User: What surface of the target, an ASCH domain-containing protein from an unclassified Amycolatopsis, does this nanobody cover?

Target: MAALLLADQPVLALTVRPPWSQFLAAGIKRVENRTWEPPRGWRGRLVIHAGVRLDYRGFWFGARLGYRVDEDEVARGEYLAVADLADVHRPGPDCVADCAGWGEADCFHWVLSGTRRITSVEGRGRQKLFVPPPDVRELALAA

Starting nanobody: QVQLQESGGGLVQPGGSLRLSCAASGTTFIVDQMGWYRQAPGKERELVASIRYNGRAKYAESVEGRFTISRDNVKNTLYLQMNSLKPEDTAMYYCRDQLTNSWGQGTQVTVSS

The two are predicted to dock like this:
């Protein structure tokens, strides 16, 4: 599927390393950090996919904020939630309140809103933005 | 922040059934991993059952086969179906959100002959 076709999609997915994926799916993390922007300025419904590889920095970060995340219970290899991607910016005057707590200085801040859970679907993720499996896409559109 | 409210407890004869509910509310916070715990007088609080968002459940050995945990992610509600109740199931039952370590106020289950 060509990159131009991705920008035309109403729903795309992003693989996020646990526990960051869990924080996003719970709606407590509303800023995702990436060193890249969506192709052609894409905005739309973003499905959160929990990857299989953990990011142990996230457990430490969550604990500092008072969140308990059990490594044995964290979702891996699953599509968890959908949010609306309305804004992407670099740190600076465009930052919103959530950027102060969750945004990183050397990343684009992907600002998410309206996070809601979907029926979880097991499946592999992919790098960057990708078209989710058809059943996940339908859940995200209905959400 | 999440607020948890249990309901459905009561007095029941041995062999009877009860269905507990836990309504999760608050801001737009979506809870992920949840569980039921119980505490009998003079004992420590113990895990009864837990369930992930995708429906995967775990049970304490003492309740496996008799209790069923479930969740409705749209209603943000957790359930515990308790069948074949025994006097030793008598306890205060608590709902817990693991992520935020939030607890409900509890609902009493009393099984007496």
């Amino acid at each position: 599927m060509a990159a131009l076709l991705l920008a035309d999609q109403p729903v795309l997915a992003l693989t996020v390393r646990p526990p960051w994926s869990q924080f996003l799916a719970a709606g407590i993390k509303r800023v995702e950090n990436r060193t890249w922007e969506p192709p052609r300025g894409w905005r739309g419904r973003l499905v959160i996919h929990a990857g299989v590889r953990l990011d142990y920095r996230g457990f430490w970060f969550g604990a500092r904020l008072g969140y308990r995340v059990d490594e044995d219970e964290v979702a891996r290899g699953e599509y968890l939630a959908v949010a609306d991607l309305a804004d992407v910016h670099r740190p600076g005057p465009d930052c919103v309140a959530d950027c102060a707590g969750w945004g990183e200085a050397d990343c684009f801040h992907w600002v998410l809103s309206g996070t809601r859970r979907i029926t979880s679907v097991e499946g592999r993720g992919r790098q960057k933005l990708f078209v989710p499996p058809p059943d996940v896409r339908e859940l995200a559109l209905a959400a | 922040q999440v607020q948890l409210q249990e309901s459905g407890g009561g007095l029941v004869q041995p062999g009877g059934s009860l269905r507990l509910s836990c309504a999760a509310s608050g801001t737009t916070f979506i809870v992920d991993q949840m569980g039921w715990y119980r505490q009998a007088p003079g004992k420590e609080r113990e895990l009864v059952a837990s369930i992930r968002y995708n429906g995967r459940a775990k049970y304490a050995e003492s309740v496996e086969g008799r209790f069923t945990i479930s969740r409705d992610n749209v209603k943000n509600t957790l359930y515990l179906q308790m069948n074949s109740l025994k006097p030793e199931d008598t306890a205060m039952y608590y709902c817990r959100d693991q992520l935020t370590n939030s607890w409900g106020q509890g609902t009493q289950v009393t099984v007496s002959s």

Model: It covers a patch made mostly of loops. The target offers nonpolar side chains at F23, I28 and Y67, acidic ones at E73 and E78, and basic ones at R68 and R117. Numbering runs sequentially along each chain, with no antibody scheme. All structures and outcomes here are predicted by a model, and none has been checked by experiment.

User: How does the first round go, with R to H at position 52 in CDR2?

Model: Computed binding goes down. The binder's R52 rests against target A75 and forms a salt bridge with target E78. Histidine, shorter and mostly neutral, probably cannot keep that bridge, though its placement is uncertain. The starting sequence remains the working design.

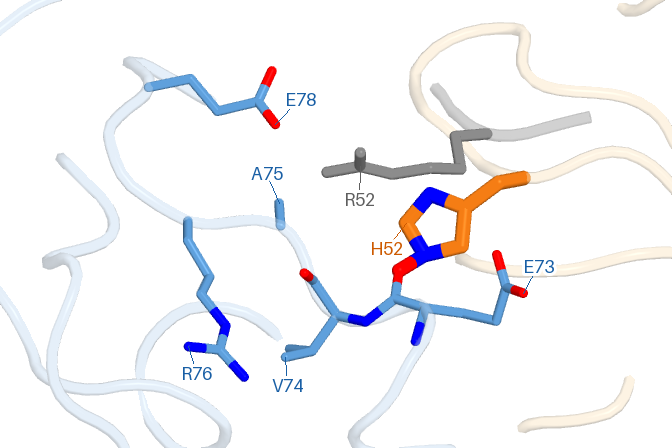
R to H at binder position 52 near target E73, A75 and E78, with the old side chain gray, the new one orange and target residues blue. The close-ups each come from a single predicted structure, whose polar contacts are dashed; a bond that most other predictions lack is treated as absent in the text.

User: And Y to K next door, at position 53?

Model: This variant is expected to be a much weaker binder. The tyrosine lies against target R117 and S120 and hydrogen-bonds to the backbone of target I118. The variant has no reliable structure, but lysine plausibly brings an unwelcome positive charge toward that arginine. Tyrosine stays.

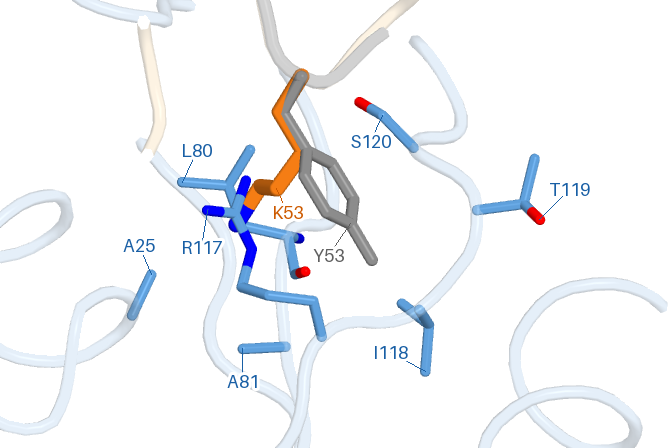
Y to K at binder position 53, overlaid on the earlier design's pose, near target R117, I118 and S120.

User: What about Q to R at position 33, in CDR1?

Model: It is less likely to bind, by the model. Glutamine sits against target E73, and arginine keeps that contact and adds a salt bridge, while binder R56 gains one with target E122. These apparent gains do not explain the decline, and the edit is dropped.

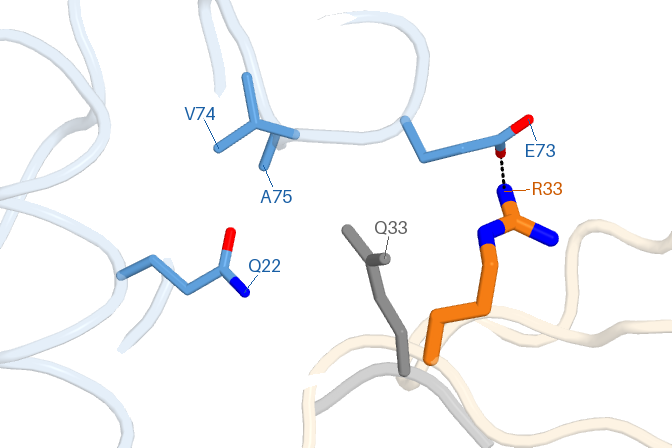
Q to R at binder position 33, beside target Q22, E73 and V74.

User: In CDR3, what does Q to K at position 98 do?

Model: Computed binding is about unchanged. Glutamine only grazes target R68, D70 and E73, whereas lysine forms salt bridges with both acids, and binder Q33 gains a hydrogen bond to target E73. The cost of pulling charges out of water may offset the pairing. The working design stays as it is.

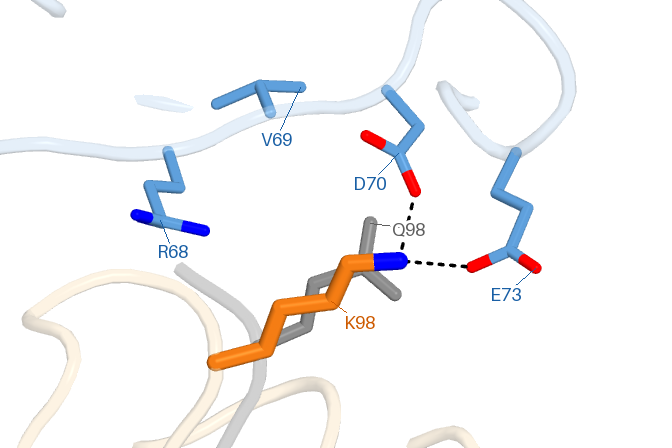
Q to K at binder position 98, with target R68, D70 and E73.

User: How does R to M at position 52 fare?

Model: Computed binding goes up, and M52 enters the working design. The salt bridge to target E78 is gone, but methionine lies along target E73, V74 and A75, and binder S50 gains a hydrogen bond to target E73. A flexible nonpolar chain seems to fit this stretch better than either arginine or a histidine ring.

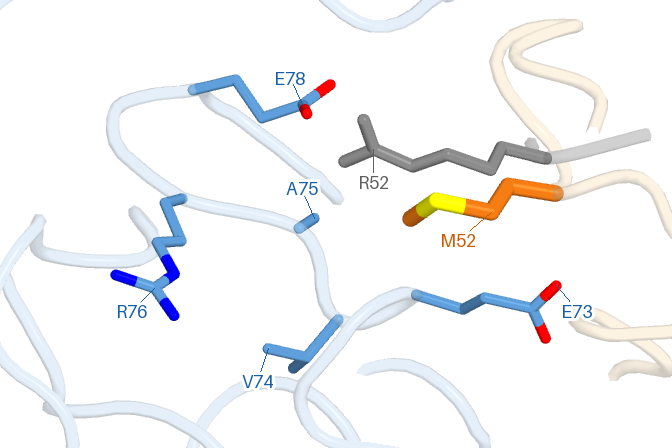
R to M at binder position 52, alongside target E73, V74, A75 and E78.

User: What follows from Y to W at position 53?

Model: The design becomes far less likely to bind, by the model. In the working design, tyrosine now rests just on target R117. Tryptophan does too, and adds a hydrogen bond to the backbone of target I118, so the contacts leave the loss unexplained. Tyrosine is retained.

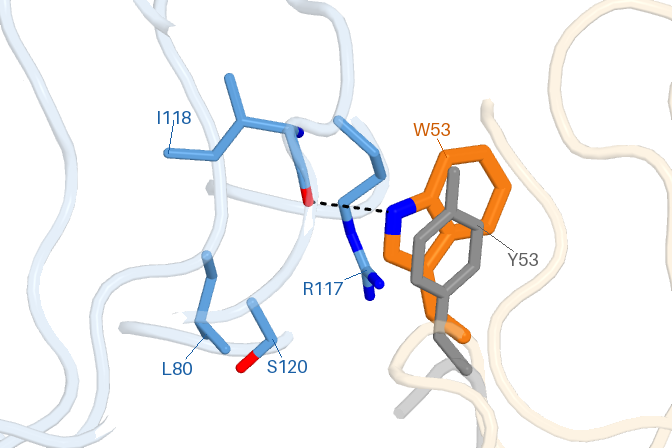
Y to W at binder position 53, near target R117, I118 and S120.

User: And R to S at position 56, in CDR2?

Model: Computed binding falls sharply, so arginine stays. It only brushes target D72, and serine makes no lasting contact. Elsewhere, binder N54 loses its hydrogen bond to target E78, and binder Q33 shifts its bond from the backbone of target E73 to the side chain. Arginine may help indirectly, through loop shape or attraction to this acidic stretch.

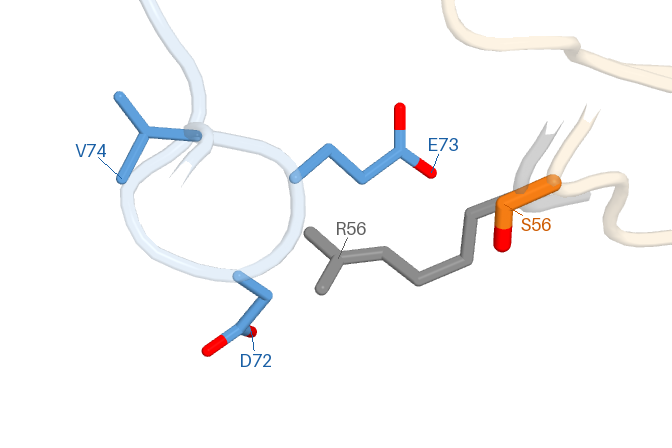
R to S at binder position 56, with target D72, E73 and V74.

User: Suppose a round combines D to R at position 32, R to S at position 56 and R to E at position 96?

Model: A much weaker binder is expected, and nothing is kept. Binder D32 normally hydrogen-bonds to target Q22 and pairs with target R117, which arginine could repel. Glutamate might relieve the like-charge approach of binder R96 to target R68, but the model finds no dependable arrangement. The serine edit is already harmful alone, so neither charge reversal can be judged separately.

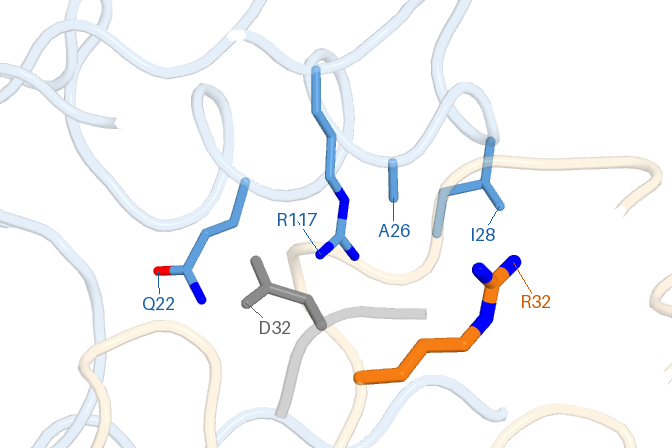
D to R at binder position 32, near target Q22, A26 and R117.

User: What about Q to Y at position 33, S to Y at position 50 and L to F at position 99?

Model: Computed binding drops steeply, and the set is discarded. Binder Q33 and S50 hydrogen-bond to target E73, while binder L99 nestles among target F23, I28 and Y67. The added rings may crowd these sites, but with the complex unresolved, no single edit takes the blame.

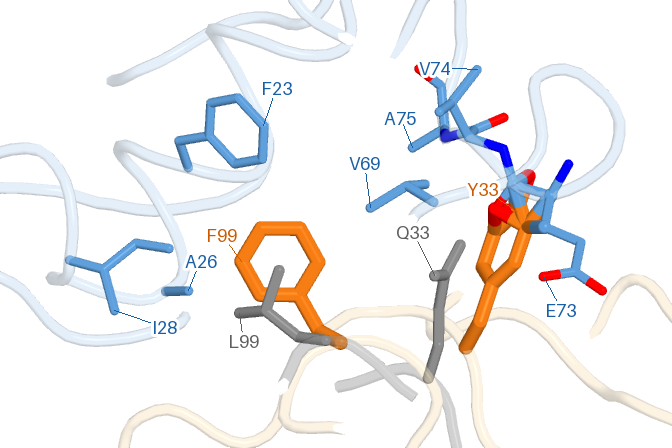
L to F at binder position 99 and Q to Y at position 33, with target F23, I28 and E73.

User: And S to R at position 50, L to I at position 99 and T to N at position 100?

Model: By the model, this is much less likely to bind, so the working design holds. The edits touch binder S50's bond to target E73, binder L99's nonpolar contacts and backbone bond with target R68, and binder T100's contact with target Y67. Isoleucine branches closer to the backbone and may fit differently, but no trustworthy structure shows which change matters.

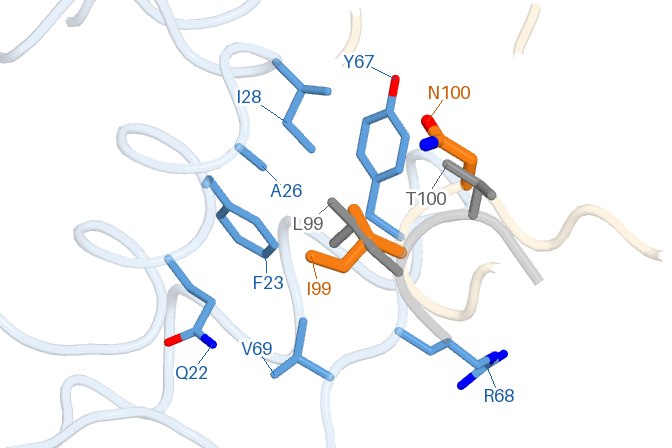
L to I at binder position 99 and T to N at position 100, near target F23, Y67 and R68.

User: How does R to L at position 56 turn out?

Model: It is expected to bind far more weakly and is set aside. The variant cannot be placed with confidence. As with serine, losing arginine's glancing contact with target D72 seems too little to explain the drop, and nonpolar bulk is apparently no substitute.

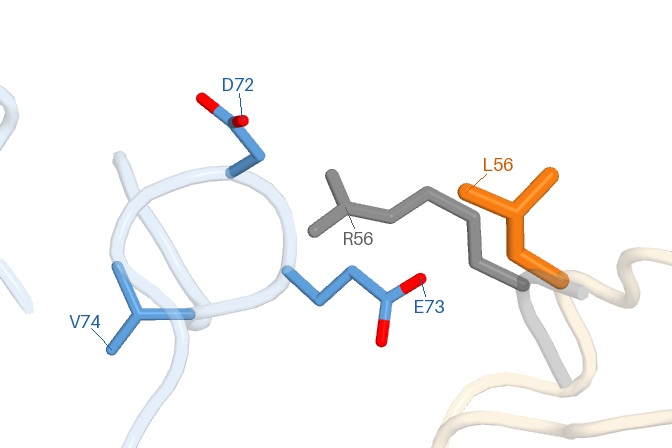
R to L at binder position 56, beside target D72, E73 and V74.

User: What happens with I to V at position 30, Y to W at position 53 and R to H at position 56?

Model: Computed binding is far lower, and none is adopted. Binder I30 shares a backbone hydrogen bond with target A26 and lies against target A26, T115, R116 and R117. The new contacts are uncertain at every edited site. Tryptophan is damaging alone and could account for the result.

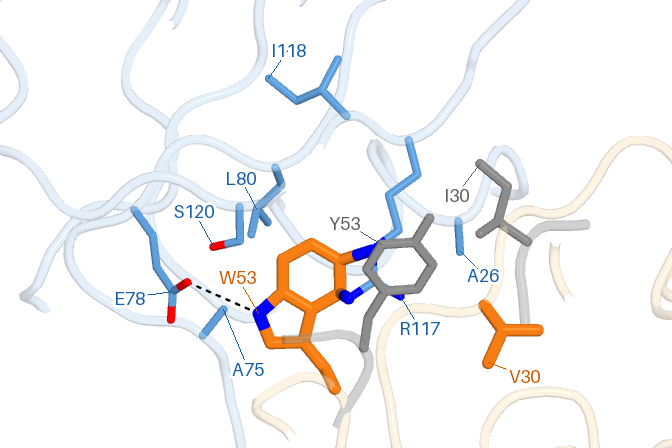
I to V at binder position 30 and Y to W at position 53, with target A26, R117 and I118.

User: And S to A at position 50, Y to T at position 53 and N to K at position 101?

Model: The model makes binding much less likely, so these are dropped. Alanine cannot make serine's hydrogen bond to target E73, threonine lacks the ring that meets target R117, and lysine may repel target R68, which asparagine touches. Each is only a possible cause, since the edits come together and yield no settled structure.

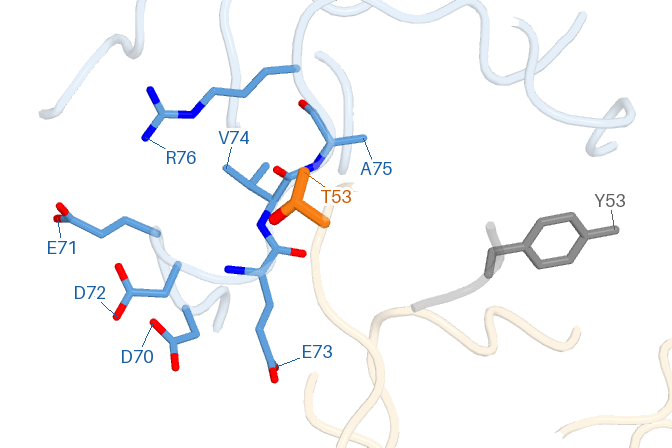
Y to T at binder position 53, overlaid on the earlier design's pose, with target D70 through R76.

User: What about I to T at position 30, Q to K at position 98 and N to Q at position 101?

Model: This is expected to be a stronger binder, and all three join the working design. Threonine keeps the backbone bond to target A26 and the contact with target R117, though it covers less surface. Lysine turns a contact with target D70 into salt bridges with target D70 and E73. Glutamine still meets target R68 and also hydrogen-bonds to the backbone of target G66.

Elsewhere, binder D32 settles against target Q22, binder Q33 bonds to the backbone of target D70, and binder K58 pairs with target D72. The lysine edit alone is neutral in the starting design, so credit goes to the combination.

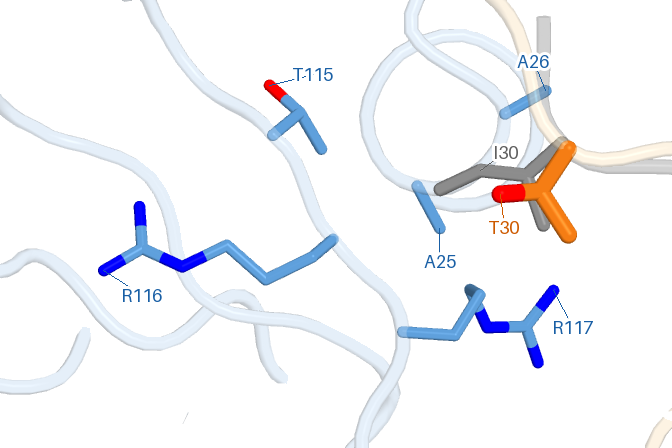
I to T at binder position 30, near target A26, T115 and R117.

User: What does R to H at position 56 do by itself?

Model: Computed binding holds roughly level, and arginine remains. It now hydrogen-bonds to the backbone of target D72, while histidine has no persistent contact. The newly added contacts may make this position less important, or histidine may preserve something that serine and leucine cannot.

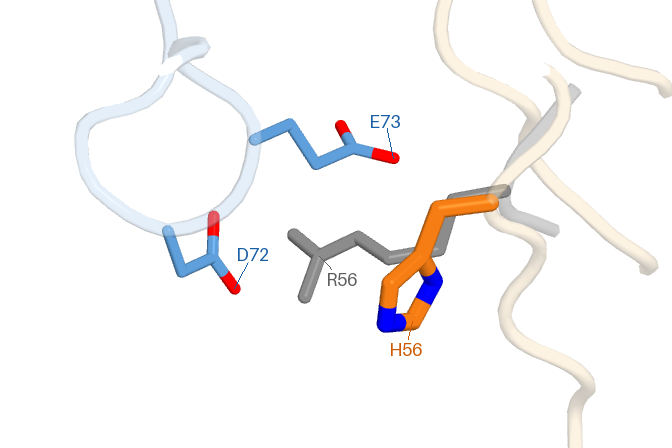
R to H at binder position 56, with target D72 and E73.

User: And Q to V at position 33?

Model: The design is more likely to bind, by the model, and valine is kept. Glutamine touches target V69 and E73 and bonds to the backbones of target D70 and E73. Valine simply rests on target E73, but binder K58 gains a salt bridge with target D70 and binder Q101 a hydrogen bond to target R68. A compact side chain may let its neighbors seat better, which would also fit arginine's poorer showing here.

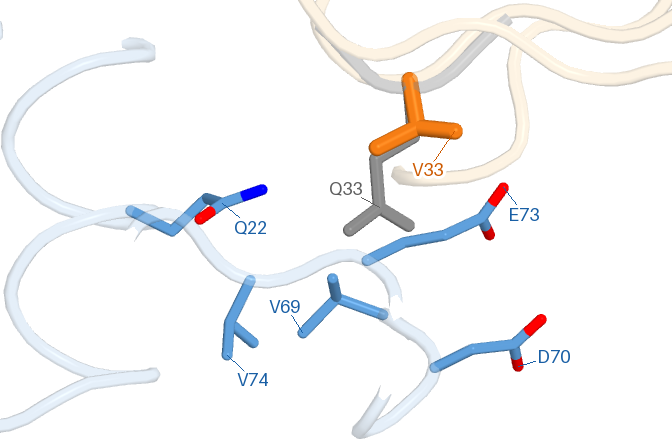
Q to V at binder position 33, among target V69, D70 and E73.

User: Which design comes out best overall?

Model: The one carrying T30, V33, M52, K98 and Q101. It is expected to be a far stronger binder than the start, and its interface is predicted with confidence.

Final nanobody: QVQLQESGGGLVQPGGSLRLSCAASGTTFTVDVMGWYRQAPGKERELVASIMYNGRAKYAESVEGRFTISRDNVKNTLYLQMNSLKPEDTAMYYCRDKLTQSWGQGTQVTVSS

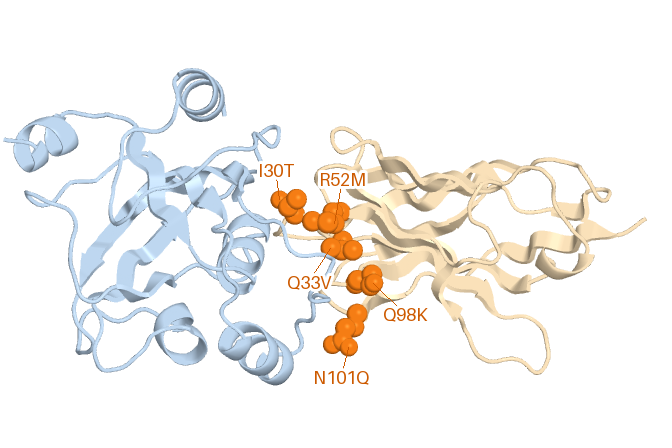
The whole final complex, with the target pale blue, the binder pale orange and side chains that differ from the start as orange spheres.

User: So what does this target want from a binder?

Model: The predictions favor lysines at binder positions 58 and 98, facing the target's acidic loop around D70 and E73. Along that loop they also favor nonpolar side chains, compact at binder position 33 and flexible at 52, with binder S50 and N54 hydrogen-bonding to target E73 and E78.

The favored design keeps binder L99 against target F23, I28 and Y67, and binder D32 and Y53 at target R117. Backbone hydrogen bonds tie binder positions 30 and 99 to target A26 and R68, while binder Q101 offers a neutral amide to target G66 and R68.

The predictions argue against lysine or tryptophan at binder position 53, arginine at 33, histidine at 52, and serine or leucine at 56. Reversing the charge at binder position 32 or adding bulk at 50 and 99 looks risky, though only from combined edits. An extra salt bridge or hydrogen bond does not by itself ensure higher computed binding.